Researcher: The target is a Clp ATPase C-terminal domain-containing protein from Triticum.

Target sequence: MLTNGKGRTIDFKNAIIIMTSNLGSKYLTTIMTGEKPLEVARNLVMEKVQKFFKPELLNMISEIVIFESLSYEQMKEVAKLQIKNVVARVANKGISMSTTDALLDVIMSESHNPMYGARPIRRWVERNVITMLSEMLVKGEAGEGSTIFIDATHDKKGLKYEVVKMPVLDFSSA

Starting nanobody, numbered sequentially along the chain: QVQLVESGGGLVQAEGSLRLSCLVSGDTFSTGLLGWYRQAPGKQREFVARITPDGRTNYADSVRGRFTISKDNSKKTLYLQMGSLQPEDTAVYYCRLTRFDKYWGQGTQVTVSS

In silico complex, binder last:
Amino acid sequence: MLTNGKGRTIDFKNAIIIMTSNLGSKYLTTIMTGEKPLEVARNLVMEKVQKFFKPELLNMISEIVIFESLSYEQMKEVAKLQIKNVVARVANKGISMSTTDALLDVIMSESHNPMYGARPIRRWVERNVITMLSEMLVKGEAGEGSTIFIDATHDKKGLKYEVVKMPVLDFSSA
Amino acid sequence: QVQLVESGGGLVQAEGSLRLSCLVSGDTFSTGLLGWYRQAPGKQREFVARITPDGRTNYADSVRGRFTISKDNSKKTLYLQMGSLQPEDTAVYYCRLTRFDKYWGQGTQVTVSS
Repeated sequence: MLTNGKGRTIDFKNAIIIMTSNLGSKYLTTIMTGEKPLEVARNLVMEKVQKFFKPELLNMISEIVIFESLSYEQMKEVAKLQIKNVVARVANKGISMSTTDALLDVIMSESHNPMYGARPIRRWVERNVITMLSEMLVKGEAGEGSTIFIDATHDKKGLKYEVVKMPVLDFSSA
Repeated sequence: QVQLVESGGGLVQAEGSLRLSCLVSGDTFSTGLLGWYRQAPGKQREFVARITPDGRTNYADSVRGRFTISKDNSKKTLYLQMGSLQPEDTAVYYCRLTRFDKYWGQGTQVTVSS
């Protein structure tokens, strides 16, 4: 705690004080997109820290730690695992589900936030993939023997899908 | 972009065997729904067998137990092993890939003599 505007001073000689911040977090995201090398992004974050805090406070801080997020590729693997779990769940119902790497790219671009870990990815998959599948099942659009294709829309901001039912309905009438 | 080329057809005596192959160009082989259809003269094209991206198989009742569908993702090749062939199996056999769009091969003739 620093001196407030009324001149009171709080002494913390016998305490450990930990402060957390998302200051400069957008510079760390440039690592995730490949726009800047890690060392450049860290220096930009440190530059922001030095501008935001008074020199007197910075001199009193014992240690400044910059926590690096999981890499973009590590978080993409998290997204892949979420999709694999969905695939396994519908497979138990006799449903084949096919996805693409483009789907993973949409998940990453729409939900990835290095400051919040895997939670935004899990939430996005729940809202956009699991909800869609649940509606298909309730409406009878998909069921045992169905194959579901999920891919990115051409603008790469959303999903498109197709359900192919058991082949008996798949006779060529032409 | 996507091309399907069947091979392996021919003339065979009843109770014989044939293996059909379908070579698929393009990137969608491993993610697509693959199948075999057939068309006898004067009849509609009918379903024979399919294999899903994750390897699940389904067969028409008329071929169950006699035909086996399989695929090799590394060779981008779909197979149909046909056993215990009968004259009723005589048809042009078509390879099909489905993934948002539908793609057909040119067909390969299978003739089963009595």

Modeller: All structures and outcomes here come from computational prediction, and none has been confirmed by experiment.

Researcher: What does Leu33→Gln do in the binder's CDR1?

Modeller: The mutant ranks higher than the starting design and becomes the template. Leucine rests against the target's Val164, whereas glutamine hydrogen-bonds to its Thr147, and the binder's Pro53 now meets that threonine too. A side-chain amide can pair with a hydroxyl as leucine cannot, which probably explains the gain.

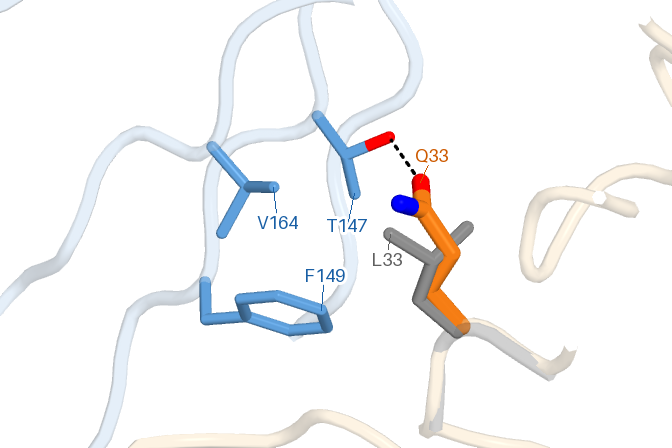
Leu33→Gln beside target Thr147, Phe149 and Val164, with the old side chain gray, the new one orange and target residues blue. Here and below, any dashes link polar atoms that lie close in one sampled model; a bond that most other predictions lack is treated as absent in the text.

Researcher: And Thr98→His, in CDR3?

Modeller: Predicted affinity is higher, so His98 joins Gln33 in the template. Threonine only grazes the target's Phe149 and Val164. Histidine lies against Val164 and Glu162 and forms a hydrogen bond to the glutamate. Its larger ring seems to fill an underused space while offering the acid a polar partner.

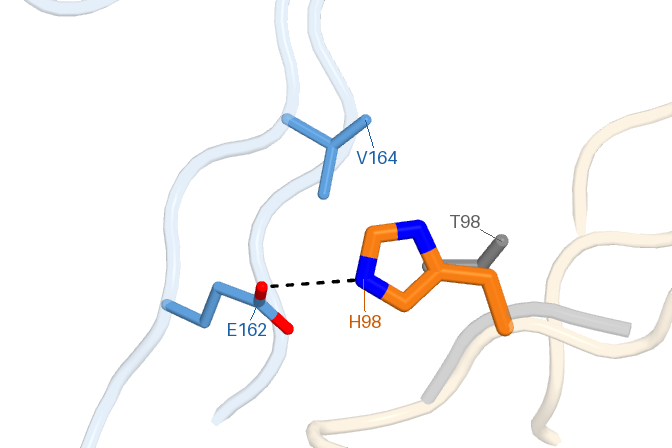
Thr98→His with target Glu162 and Val164.

Researcher: Back in CDR1, how does Gln33→Ile fare?

Modeller: It underperforms the template in silico, and Gln33 stays. Isoleucine contacts the target's Thr147, Phe149 and Val164 but cannot hydrogen-bond to the threonine. The binder also shifts. Its Arg56 gains a hydrogen bond to the backbone of target Gly94, but its Phe47 leaves target Pro167, its Arg50 loses a backbone bond to target Gly145, and its Thr52 leaves target Ser96. With both leucine and isoleucine behind glutamine, the polar contact appears to be worth more here than hydrophobic packing.

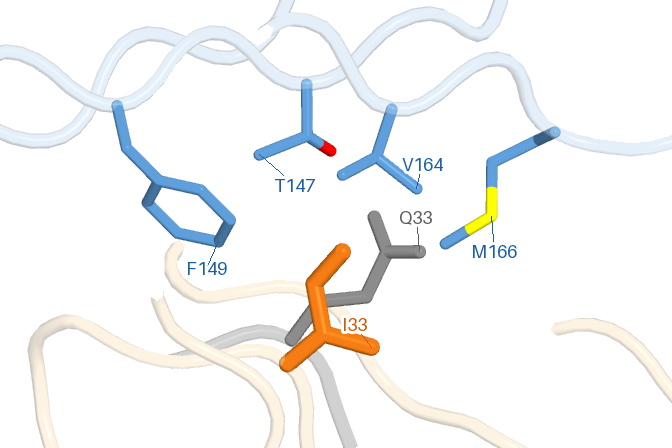
Gln33→Ile with target Thr147, Phe149, Val164 and Met166.

Researcher: What about the neighbouring CDR1 position, with Gly32→Asp?

Modeller: This ranks far lower and is dropped. Glycine sits at the fringe of the target's Phe149, and the mutant has no reliably predicted binding arrangement, so there are no new contacts to interpret. A charge may be unwelcome beside that ring, or the loop may need glycine's small size and backbone freedom.

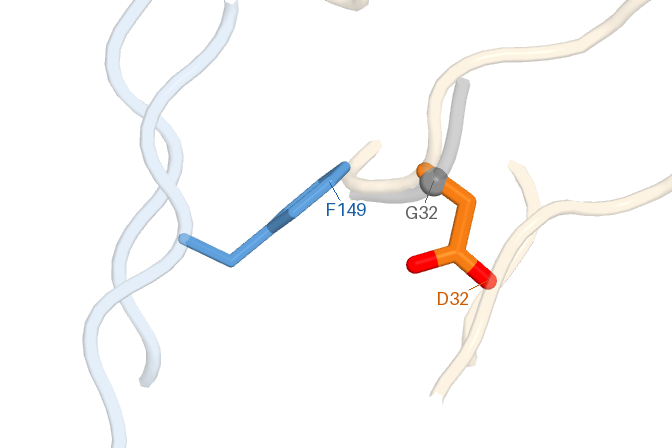
Gly32→Asp, laid onto the template's pose, with target Phe149.

Researcher: How does Arg99→Tyr in CDR3 compare?

Modeller: The modelled interface improves, and the template takes on Tyr99. Arginine lies along the target's Phe149 and makes a salt bridge with its Asp151. Tyrosine sits against both and replaces the salt bridge with a hydrogen bond. The binder's His98 also gains contact with Phe149, while giving up its close packing with target Glu162. Tyrosine plausibly suits this strand because it brings a ring for the aromatic residue and a hydroxyl for the acidic one.

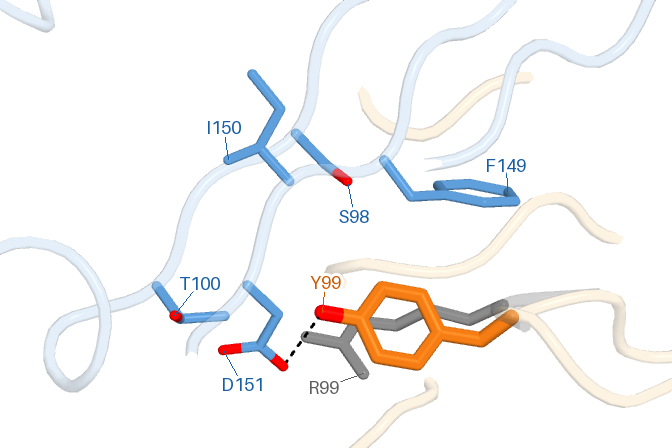
Arg99→Tyr with target Phe149, Ile150 and Asp151.

Researcher: And Tyr99→Asp at the same position?

Modeller: Predicted affinity is much lower, so tyrosine remains. No trustworthy placement of the binder emerges. Aspartate has no ring to set against the target's Phe149 and would bring a negative charge close to its Asp151, so lost packing and repulsion are both likely causes.

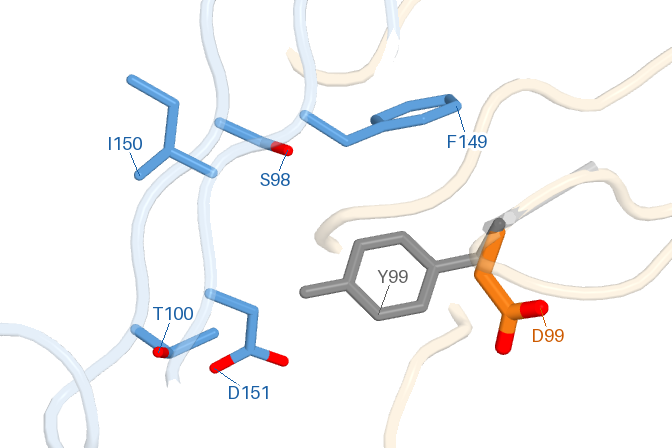
Tyr99→Asp, laid onto the template's pose, with target Phe149, Ile150 and Asp151.

Researcher: What happens with Arg50→Trp, at the start of CDR2?

Modeller: The mutant ranks below the template and is set aside. Arginine hydrogen-bonds to the backbone of Gly145, in a target loop, and leans on the target's Pro167. Tryptophan spreads across the target's Val164, Lys165, Met166 and Pro167 but lacks that bond. The broader contact apparently does not repay the loss of a long donor that reaches the loop.

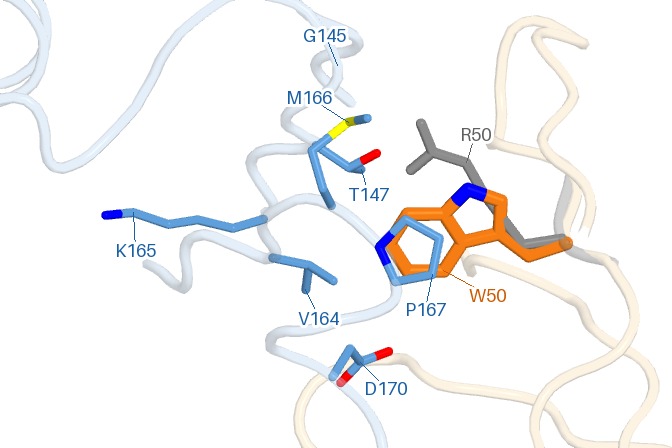
Arg50→Trp with target Gly145, Val164, Lys165, Met166 and Pro167.

Researcher: And Arg50→Val?

Modeller: The modelled interface deteriorates, and the template keeps Arg50. Valine meets the target's Met166 but reaches neither Gly145 nor Pro167. Elsewhere, binder Thr31 settles against target Ser98 and binder Arg56 bonds to the backbone of target Gly94, without making up the difference. A large and a small hydrophobic replacement both fall short, which points to the Gly145 hydrogen bond as arginine's advantage.

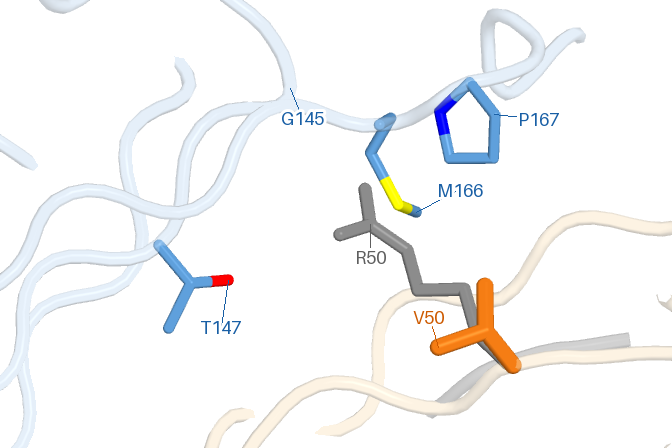
Arg50→Val with target Gly145, Met166 and Pro167.

Researcher: In CDR3 again, what comes of Tyr99→Leu?

Modeller: It underperforms in silico by a wide margin and is not kept. Leucine still touches the target's Phe149, but all contact with Asp151 goes, and the binder's His98 slips off Phe149. Hydrophobicity alone seems insufficient at a position that faces an acid as well as a ring.

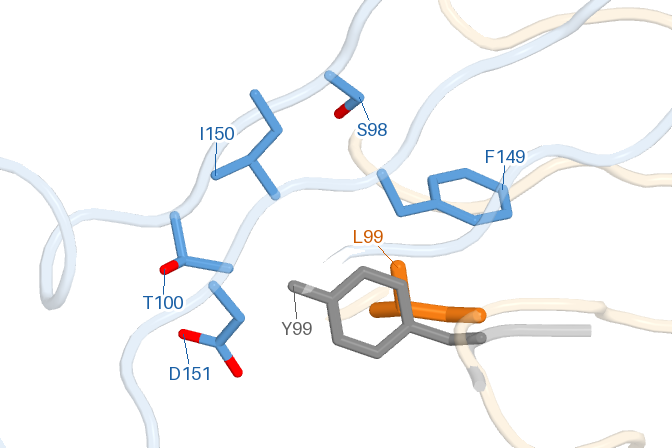
Tyr99→Leu with target Phe149, Ile150 and Asp151.

Researcher: How does Arg56→Leu in CDR2 turn out?

Modeller: Predicted affinity is lower, leaving the template unchanged. Arginine hydrogen-bonds to the backbone of Ala91, in a target helix, and lies against Gly94 in the following loop. Leucine merely brushes Gly94. As at position 50, arginine's value probably lies in reaching a backbone carbonyl, which a shorter, nonpolar side chain cannot engage.

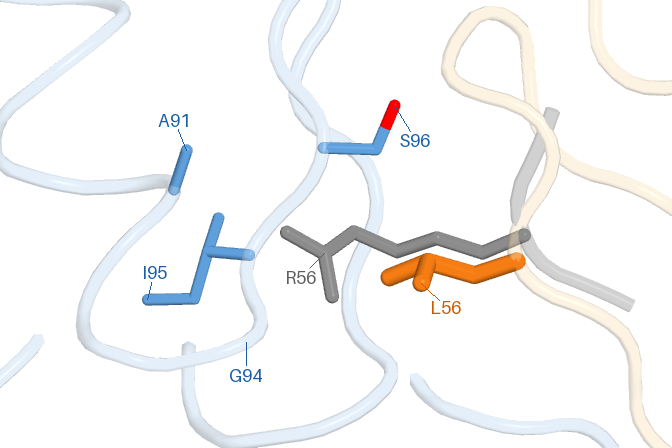
Arg56→Leu with target Ala91, Gly94, Ile95 and Ser96.

Researcher: What does Asp54→Glu do in the same loop?

Modeller: It ranks lower, so Asp54 is retained. Aspartate nestles against the target's Ser96 and hydrogen-bonds to it. Glutamate preserves both interactions, adds contact with target Met97 and bonds to its backbone, while the binder's Thr52 gains a hydrogen bond to Ser96. These contacts do not explain the decline.

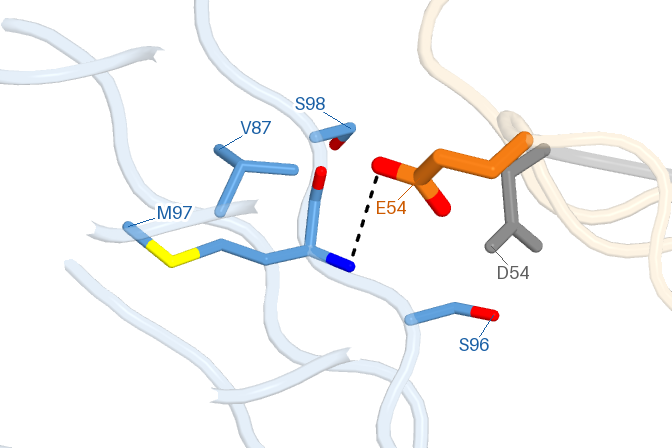
Asp54→Glu with target Ser96, Met97 and Ser98.

Researcher: And Phe100→Leu, in CDR3?

Modeller: The modelled interface deteriorates sharply, and the change is discarded. Phenylalanine spans two target strands, contacting Phe149 and Asp151 on one and Lys160, Tyr161 and Glu162 on the other, with a backbone hydrogen bond to Glu162. With leucine, the prediction cannot place the binder with confidence. A smaller, branched side chain may be unable to cover the surface that the flat ring does.

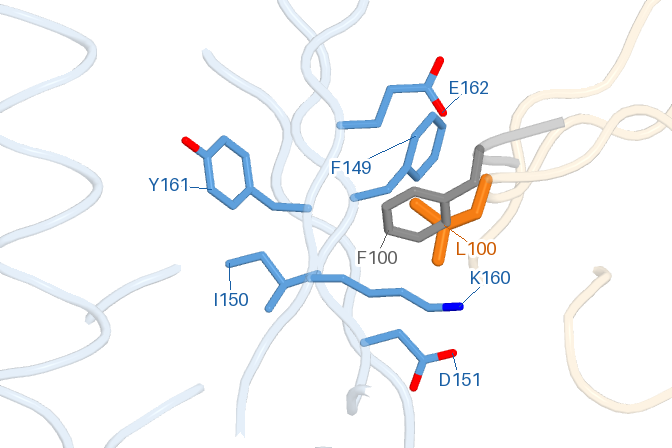
Phe100→Leu with target Phe149, Asp151, Lys160, Tyr161 and Glu162.

Researcher: What about Phe100→Arg?

Modeller: Far lower predicted affinity means Phe100 stays. Again the binding arrangement is too uncertain to read. Arginine could in principle pair with the target's Asp151 or Glu162, but their presence does not rescue it. Together with leucine, this suggests that the broad aromatic ring anchors the binder in a way that neither aliphatic bulk nor positive charge reproduces.

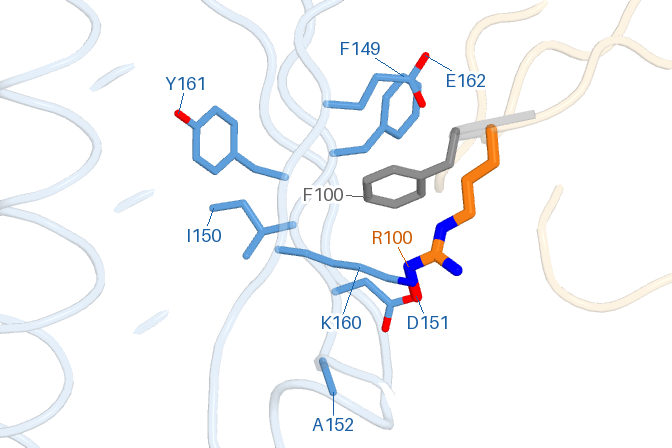
Phe100→Arg with target Phe149, Asp151, Lys160, Tyr161 and Glu162.

Researcher: Where does Tyr99→Gln land?

Modeller: It underperforms the template in silico, so Tyr99 is kept. Glutamine stays against the target's Phe149 but does not engage Asp151, and the binder's His98 again loses Phe149. New contacts from binder Phe100 to target Ile150 and from framework Trp104 to target Ser173 do not compensate. The drop is smaller than with leucine or aspartate, perhaps because a neutral polar group is better tolerated near the acid. Only arginine and tyrosine are seen to engage both Phe149 and Asp151, and tyrosine ranks higher.

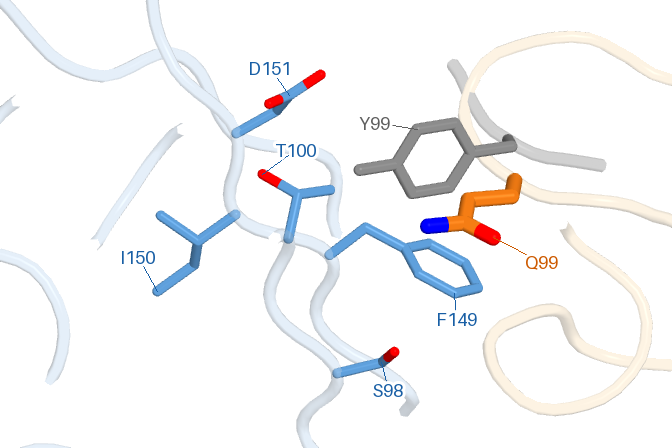
Tyr99→Gln with target Phe149, Ile150 and Asp151.

Researcher: And Asn58→Ile, in CDR2?

Modeller: The mutant ranks lower and is not carried forward. Asparagine lies against the target's Met166, whereas isoleucine only skims Met166 and Pro167. A new hydrogen bond from binder Thr52 to target Ser96 does not offset this. Isoleucine might seem a natural partner for methionine, but its branched shape appears to fit less closely.

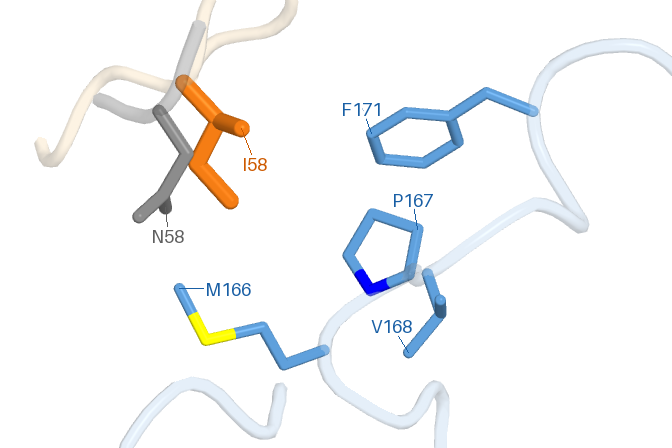
Asn58→Ile with target Met166, Pro167 and Val168.

Researcher: Which design is best overall?

Modeller: The template carrying Leu33→Gln + Thr98→His + Arg99→Tyr. It ranks far higher than the starting design, and its interface is predicted with confidence.

Final sequence: QVQLVESGGGLVQAEGSLRLSCLVSGDTFSTGQLGWYRQAPGKQREFVARITPDGRTNYADSVRGRFTISKDNSKKTLYLQMGSLQPEDTAVYYCRLHYFDKYWGQGTQVTVSS

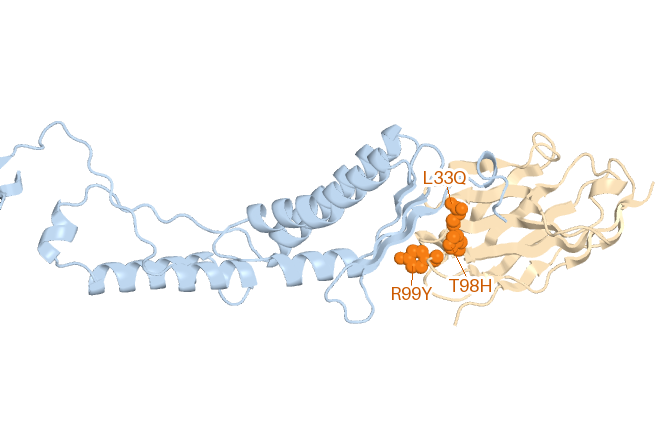
The whole final complex, with the target pale blue, the binder pale orange and the side chains that differ from the start as orange spheres.

Researcher: What does this target want from a binder?

Modeller: The predictions favor aromatic side chains over the target strands that carry Phe149, Asp151 and Lys160 to Val164. On the binder, that means phenylalanine at position 100 to span the strands, tyrosine at 99 to cover Phe149 and hydrogen-bond to Asp151, and histidine at 98 to meet Phe149 and Val164 while bonding to Glu162.

Around that core they favor well-placed polar groups. Binder Gln33 pairs with target Thr147, binder Arg50 and Arg56 reach the target backbone at Gly145 and Ala91, and the short binder Asp54 bonds to target Ser96. Glycine at binder position 32 and asparagine at 58 are preferred to their tested replacements.

The predictions most strongly disfavor aspartate at binder positions 32 or 99, leucine at 99, and leucine or arginine in place of Phe100. They also argue against trading the hydrogen bonds at 33, 50 and 56 for hydrophobic side chains, even when the replacement touches more of the target.